# Design review: a helical minibinder against a profilin-4-like protein

## The starting design and how it sat

The starting design was a 70-residue minibinder that laid its second helix across strands and helices of the target, a metazoan profilin-4-like protein. Nothing was tested at the bench, so all structures and changes in binding are a model's predictions.

Target sequence: MNHLQSLLQDGLISTSHVEHAAIIRRKDSSLRASSVGFMLDPEELSCIVKFFREPTLLRSEGFHLTSTNQEYHCLRSDKNSIYARVEGGNEGGVIIVKTNTLVIIATYANNMYPSICVEAVENLADYFRDKAK

Starting binder sequence: NKEELIERIKELIREIKEYIEELKEILEKAVKKGKIDPDFEIDIAFPIQSLRRLIKELIEVIKKLKEINQ

The two are predicted to dock like this:
């Protein structure tokens, strides 16, 4: 198990409030780590990284994840973070956070606490930012 | 250098004030409505996480200024 897979498991999945998670390299949109059962095709990887370059696209169109079969709309975003929720009555969502070199994406299901998911993802992003120093 | 660090502190103060005001507005809206909407948890979490990031950076900048003054 590579180092990024271990961090993803220990920092995100182990909280029990992260359904799926992945770590993507910003430079080339490549998948560096992914939780079991979370499949991201090249188009999805490219879109996720692109959201930070073209934020109006995400705000106006939302996006779909095949692995969850859910459509998400953005609630909050800035240059570092995107918090989005499942459209309709489902209470799930997705948290996307970037660092200088990586993008972390995590989903939470309708029986999970989004605040715990958010904290876990943001803490992992801070860990990567601190290591880059 | 020292000038760059001071300028960053000024920027951090401005950003922190903006997120505090945003948090205040979200809380006041919830009080006015007398209930918590489904989006409330995410709406609160965003500025809280942003403030955490900014405060962490402020501490680091202060440390660097202390090192320069020694």
């Amino acid at each position: 198990m590579n180092h990024l897979q271990s961090l993803l498991q220990d920092g995100l999945i182990s909280t029990s409030h992260v359904e799926h998670a992945a770590i993507i390299r910003r430079k080339d949109s490549s998948l560096r780590a992914s939780s079991v059962g979370f499949m991201l095709d090249p188009e999805e990887l490219s879109c996720i990284v692109k959201f930070f370059r073209e934020p109006t696209l995400l705000r106006s169109e939302g996006f779909h994840l095949t692995s969850t079969n859910q459509e998400y709309h953005c609630l909050r975003s800035d240059k570092n973070s995107i918090y989005a929720r499942v459209e309709g009555g489902n209470e799930g969502g997705v948290i996307i956070v970037k660092t200088n070199t990586l993008v972390i994406i995590a989903t939470y299901a309708n029986n999970m606490y989004p605040s715990i998911c958010v904290e876990a993802v943001e803490n992992l992003a801070d860990y990567f930012r601190d290591k880059a120093k | 250098n020292k000038e760059e660090l001071i300028e960053r502190i000024k920027e951090l103060i401005r950003e922190i004030k903006e997120y505090i005001e945003e948090l205040k507005e979200i809380l006041e809206k919830a009080v006015k409505k007398g209930k918590i909407d489904p989006d409330f948890e995410i709406d609160i979490a965003f500025p809280i996480q942003s403030l955490r990031r900014l405060i962490k950076e402020l501490i680091e900048v202060i440390k660097k200024l202390k090192e320069i003054n020694q």

At the centre, binder Phe46 rested against target Arg76, Ser77, Asp78, Ser81 and Tyr83, while Ile42 met target Leu75, Tyr83 and Pro114. Binder Glu41 lay against target Pro114 and Ser115, and Gln49 against Val118 and Glu122.

Salt bridges surrounded this centre, joining binder Asp39 to target Arg85, Arg52 to Asp126, Arg53 to Asp78 and Glu122, and Lys56 to Asp130. From the binder's first helix, Tyr19 hydrogen-bonded to target Asp78 and Glu22 paired with Arg76. Throughout, residues numbered up to 70 are the binder's, and higher numbers are the target's.

## The central patch and its charged edges

The first design combined methionine in place of Ile42, tyrosine in place of Ala45 and isoleucine in place of Phe46. Predicted affinity was far lower than at the start. All three original side chains had lain near target Tyr83, and the variant could not be placed reliably. The central packing may have been disrupted, though no single mutation could be blamed.

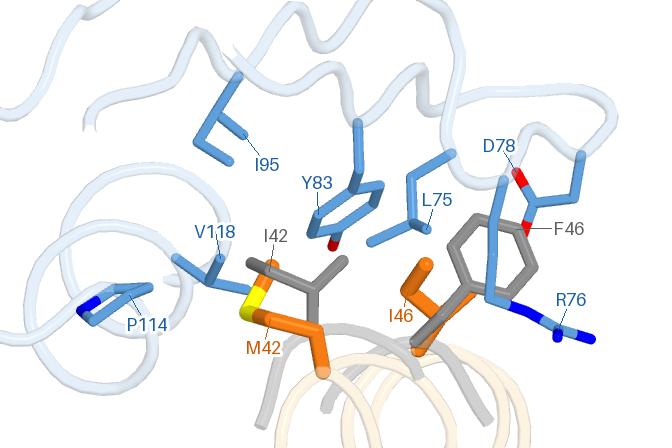
Methionine in place of Ile42 and isoleucine in place of Phe46 near target Leu75, Tyr83 and Pro114, with old side chains gray, new ones orange and target residues blue. In every panel, a dashed line is a polar contact in that particular model; some don't hold up in repeat predictions, and the text doesn't count them.

Aspartate in place of Lys56 weakened predicted binding. The salt bridge to target Asp130 disappeared, and the new carboxylate sat close to Asp126. Exchanging attraction for repulsion beside this acidic helix was the likely cost.

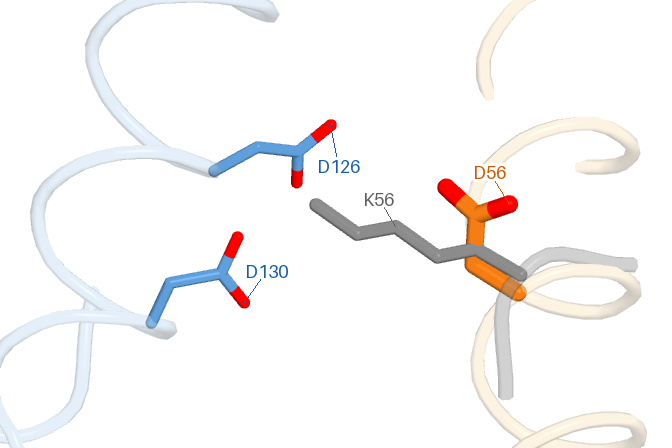
Aspartate in place of Lys56, with target Asp126 and Asp130.

Valine in place of Ala45, together with leucine in place of Phe46, was predicted to destabilize the complex greatly. No dependable binding position emerged. Leucine is hydrophobic but lacks the flat ring that had covered the target surface between Arg76 and Tyr83, and valine is less suited to a helix than alanine. Either could have mattered.

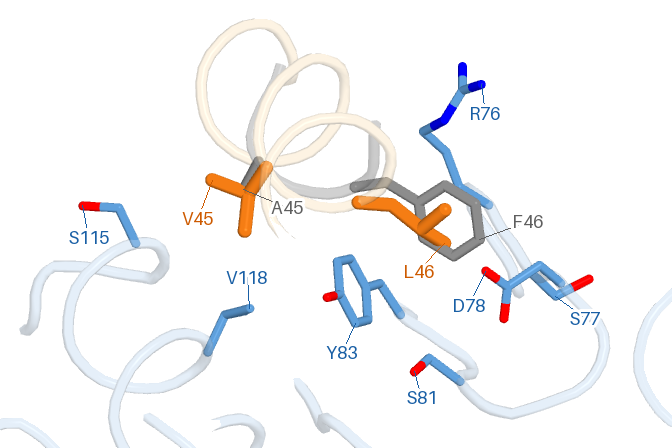
Leucine in place of Phe46 and valine in place of Ala45, near target Arg76, Tyr83 and Val118.

With valine in place of Ile42, glutamate in place of Asp43 and lysine in place of Phe46, predicted binding was much weaker. Asp43 had made a backbone hydrogen bond with target Arg76, but the variant's contacts were too uncertain to read. Plausibly, valine covered less of Leu75 and Tyr83, while lysine brought a positive charge toward Arg76.

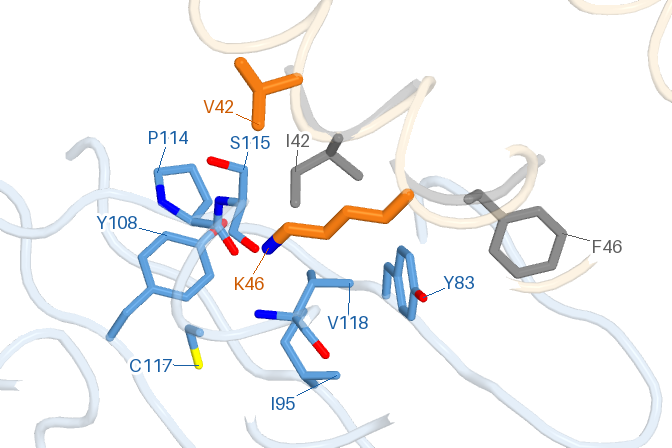
Lysine in place of Phe46 and valine in place of Ile42, overlaid on the earlier design's pose near target Tyr83, Pro114 and Val118.

The next design carried tyrosine in place of Glu22, histidine in place of Ser50 and tyrosine in place of Lys56. Its predicted affinity was far lower, and its placement was unresolved. Ser50 had only grazed target Asp78, whereas the other two residues had formed salt bridges to Arg76 and Asp130. Lost charges or added bulk could explain the result.

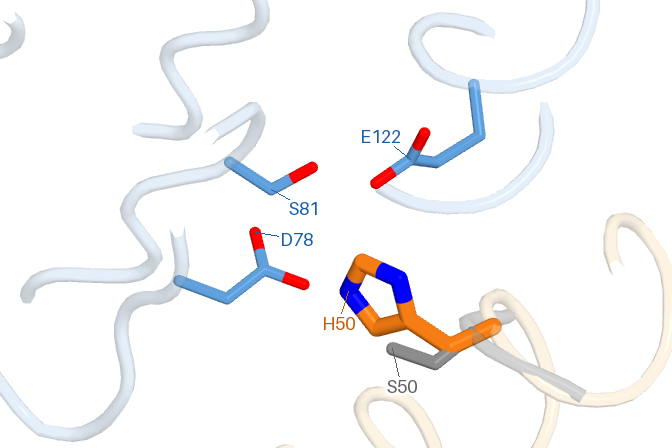
Histidine in place of Ser50, near target Asp78, Ser81 and Glu122.

Leucine in place of Gln49 and asparagine in place of Arg53 made predicted binding much weaker. There was no trustworthy complex to inspect. A short, neutral asparagine could not reproduce the arginine's salt bridges to target Asp78 and Glu122, and leucine may have suited Glu122 less well than glutamine did.

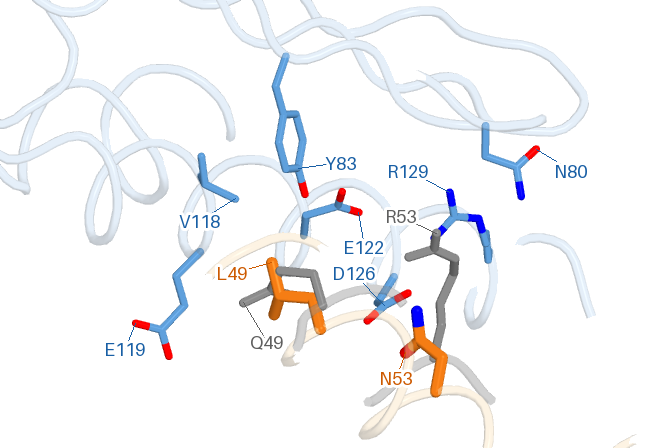
Leucine in place of Gln49 and asparagine in place of Arg53, near target Val118, Glu122 and Asp126.

## The Glu91 loop and the strands beside it

A design with histidine in place of Tyr19, arginine in place of Pro38 and leucine in place of Ala45 had higher predicted affinity. Proline had scarcely reached target Arg85. Arginine lay along it despite their like charges, hydrogen-bonded to the backbone of Gly88 and Asn90, and formed a salt bridge with Glu91. Leu45 reached target Pro114 and Ser115.

These gains apparently outweighed the lost hydrogen bonds from Tyr19 to target Asp78 and from Glu41 to Ser115, although no mutation was tested alone. All three were carried forward in the best design so far.

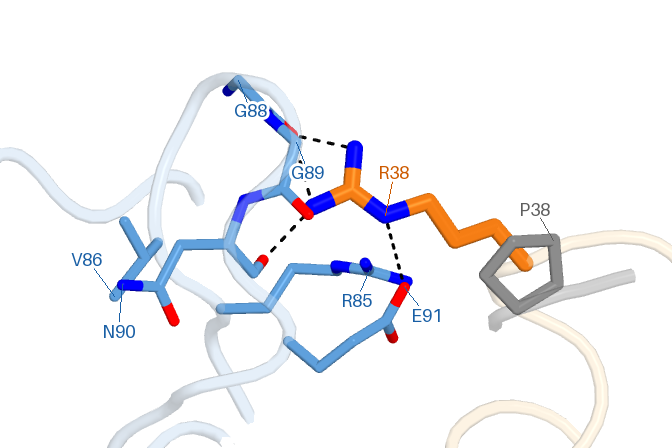
Arginine in place of Pro38, with target Arg85, Gly88, Asn90 and Glu91.

On that background, histidine in place of Ser50 and valine in place of Arg53 were predicted to destabilize the complex severely. His50 gained a hydrogen bond to target Asp78, Val53 hardly reached Asp126, and Arg38 lost its bridge to Glu91. In the parent, Arg53 had made no salt bridge and merely lain near target Arg129, so the contacts did not fully explain so large a loss.

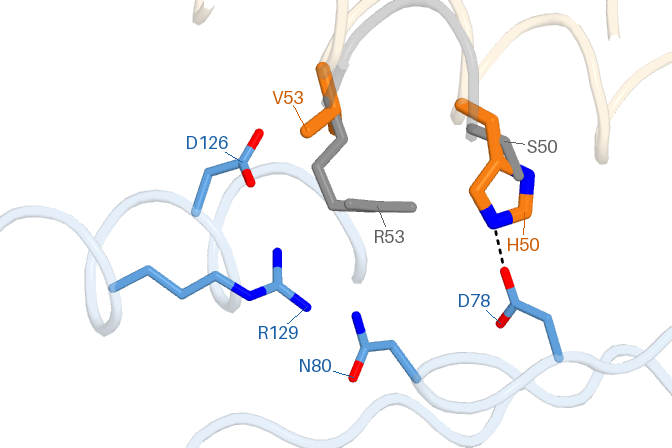
Valine in place of Arg53 and histidine in place of Ser50, near target Asp78, Asp126 and Arg129.

Leucine in place of Ile42 strengthened predicted binding. It kept the contacts with target Leu75 and Tyr83 and added Arg85, while binder Leu45 shifted from Pro114 to Val118. The two side chains are the same size, so the benefit probably came from shape, or from leucine's greater preference for helices. This mutation was kept.

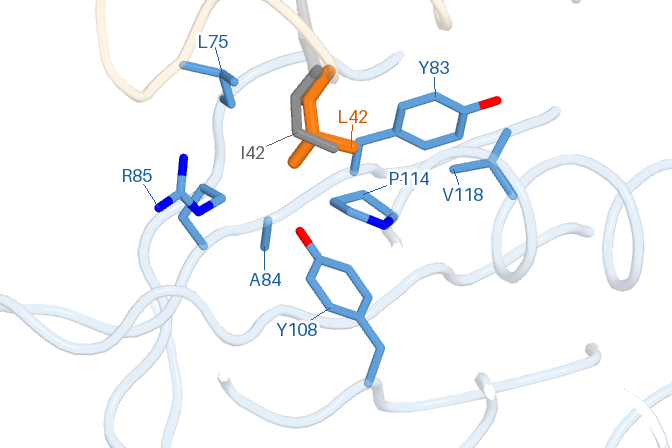
Leucine in place of Ile42, among target Leu75, Tyr83 and Arg85.

Glutamate in place of Leu42, paired with tyrosine in place of Arg52, gave far lower predicted affinity than the best design so far. The model found no convincing way to seat the binder. A carboxylate would probably be costly to bury against target Leu75 and Tyr83, and tyrosine could not preserve the salt bridge to Asp126.

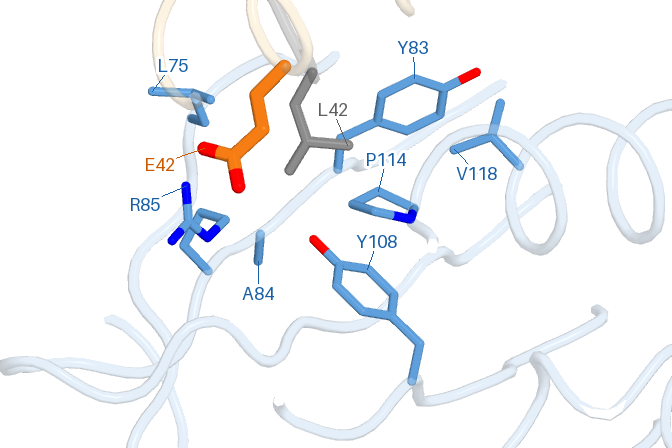
Glutamate in place of Leu42, overlaid on the earlier design's pose near target Leu75, Tyr83 and Arg85.

Another design brought tyrosine in place of Arg38, tryptophan in place of Leu42 and aspartate in place of Glu60. Predicted binding was weaker. Trp42 spread onto target Ala84 and Pro114 and hydrogen-bonded to Tyr108, and Asp60 paired with target Lys133. However, Tyr38 lacked the arginine's hydrogen bonds to the loop backbone, and binder Asp39, Glu41 and Asp43 all gave up contacts. The larger rings may have gained their packing at their neighbours' expense.

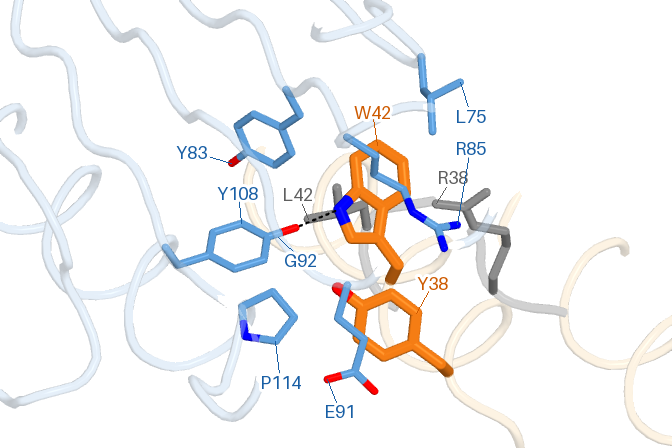
Tryptophan in place of Leu42 and tyrosine in place of Arg38, near target Tyr83, Arg85, Glu91 and Tyr108.

## The helical face and the flanking charges

Aspartate in place of Glu22, alanine in place of Leu45 and asparagine in place of Gln49 together lowered predicted affinity. Asp22 still paired with target Arg76, but position 45 lost Ser115 and position 49 lost Val118. Binder Arg53 also let go of Asn80 and Ser81. Thinner coverage of the target helix by the shorter side chains was a plausible cause.

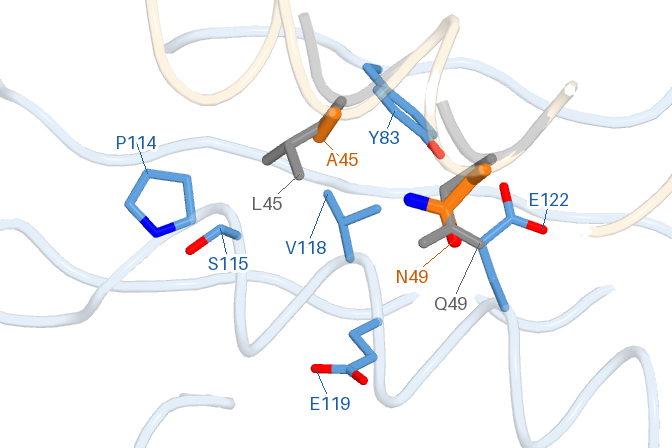
Asparagine in place of Gln49 and alanine in place of Leu45, facing target Ser115, Val118 and Glu122.

The combination of aspartate in place of Pro47 and arginine in place of Lys56 was predicted to stabilize the complex. Proline had only brushed target Arg76, whereas Asp47 formed a salt bridge with it as binder Glu22 lost its own. Arg56 kept the bridge to target Asp130 and also engaged Asp126, as its broad guanidinium group allows. Removing a proline from mid-helix may have helped too. The contributions could not be separated, and both mutations joined the best design so far.

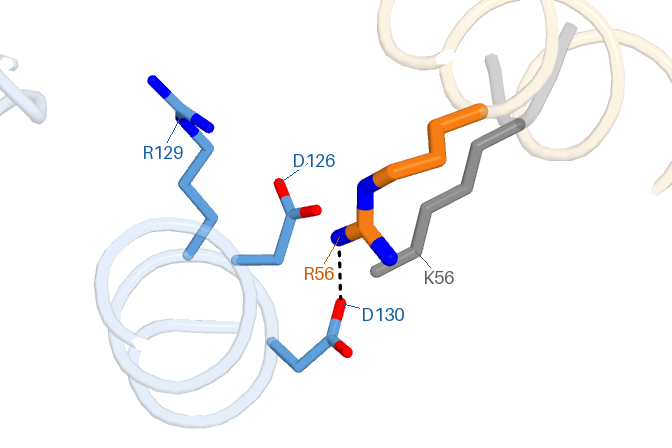
Arginine in place of Lys56, with target Asp126, Arg129 and Asp130.

With glutamate in place of Arg38, serine in place of Gln49 and glutamate in place of Arg53, predicted binding became much weaker. Glu38 paired with target Arg85 instead of Glu91, and Ser49 hydrogen-bonded to Tyr83 but no longer reached Val118. In the parent, Arg53 had bridged target Asp78 and Glu122 and hydrogen-bonded to Ser81. Glu53 lost all of this and sat near Asp126, making that charge reversal a likely contributor.

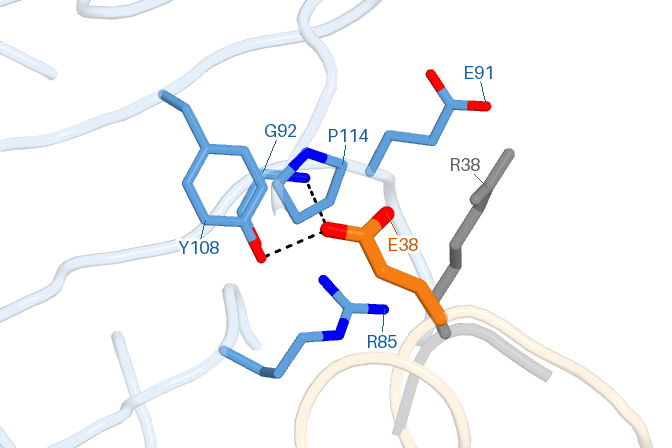
Glutamate in place of Arg38, near target Arg85, Glu91 and Tyr108.

## The rim and the binder's first helix

Arginine in place of Lys32 and asparagine in place of Asp43 left predicted affinity about the same. Position 32 had no lasting contact with either side chain. Asn43 gave up the salt bridge to target Arg76 but still touched and hydrogen-bonded to it, perhaps enough with Asp47 supplying a charge nearby. Neither mutation was kept.

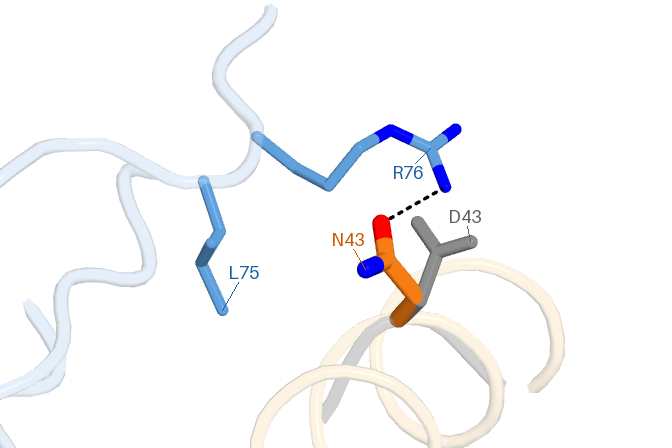
Asparagine in place of Asp43, beside target Leu75 and Arg76.

Aspartate in place of Glu22, this time alone, made little difference to predicted binding and was not retained. Glu22 no longer held target Arg76 in the best design so far, and the shorter acid found no steady partner either.

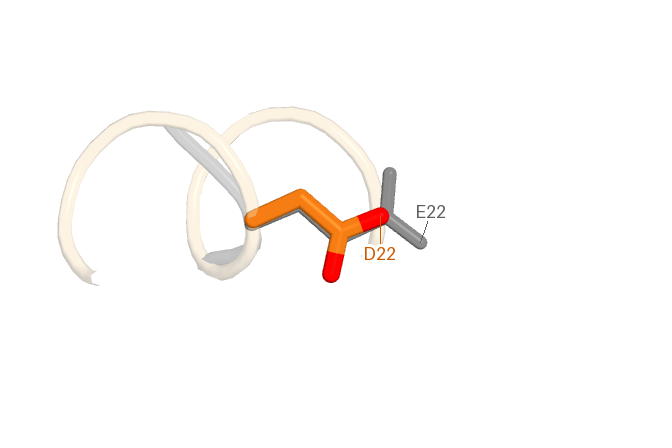
Aspartate in place of Glu22, with no target residue near enough to draw.

Glutamate in place of Lys29 was predicted neither to stabilize nor to destabilize the complex appreciably. Neither side chain engaged the target consistently, which probably explained why a charge reversal was tolerated. Lysine stayed.

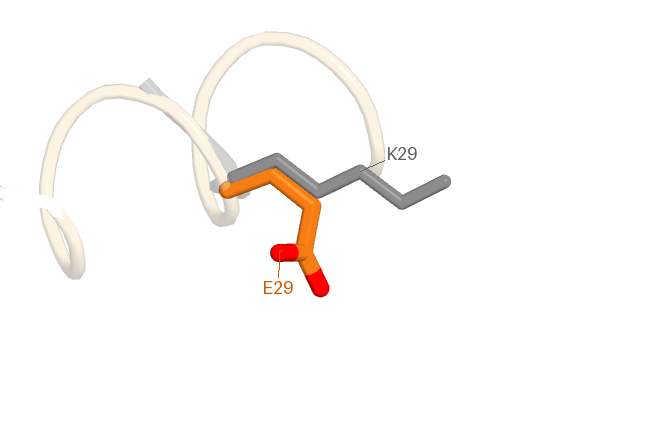
Glutamate in place of Lys29, with no target residue within drawing distance.

Phenylalanine in place of Glu41 lowered predicted affinity. The glutamate had rested against target Pro114, but the ring made no stable contact. Binder Leu45 also lost Pro114 and Asp43 stopped packing against Arg76, although Glu22 regained its salt bridge. The added hydrophobic surface apparently found nothing to cover.

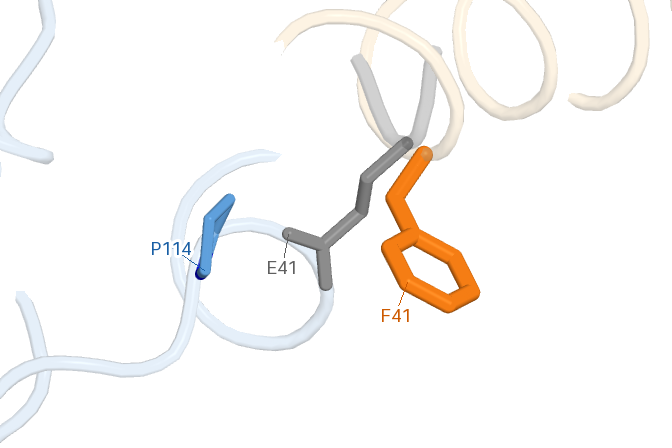
Phenylalanine in place of Glu41, with target Pro114.

## The whole interface

The best design overall carried histidine in place of Tyr19, arginine in place of Pro38, leucine in place of both Ile42 and Ala45, aspartate in place of Pro47 and arginine in place of Lys56. Its predicted binding was far stronger than the starting design's, and its interface was modelled with confidence.

Final binder sequence: NKEELIERIKELIREIKEHIEELKEILEKAVKKGKIDRDFELDILFDIQSLRRLIRELIEVIKKLKEINQ

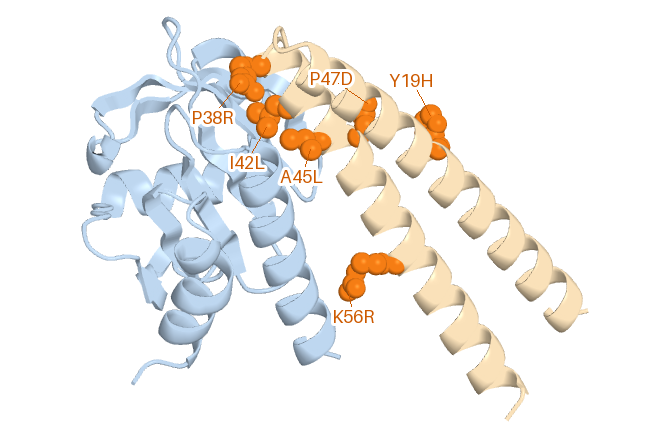
The whole final complex, with the target pale blue, the binder pale orange and side chains that differ from the start as orange spheres.

The predictions favored a binder helix with a hydrophobic centre: Leu42 against target Leu75 and Tyr83, Leu45 against Pro114, Ser115 and Val118, and Phe46 across the strands. Leucine at 42 was the only gain isolated by a single mutation. Every design that replaced Phe46 fared far worse, though each carried other mutations.

Around that centre, they favored complementary charges. Binder Arg52, Arg53 and Arg56 faced the target's acidic Asp78, Glu122, Asp126 and Asp130, and Arg38 reached the Glu91 loop. Binder Asp39 met target Arg85, while Asp47 and a polar residue at 43 met Arg76. Glutamine at 49 was long enough to span Val118 and Glu122. Positions 22, 29 and 32 tolerated the changes tried while they were out of contact.

The predictions argued directly against aspartate at 56 and phenylalanine at 41. Less certainly, because the mutations came in groups, they argued against replacing Arg53, putting charges at 42 or 46, shortening 45 and 49, or fitting large rings at 38 and 42.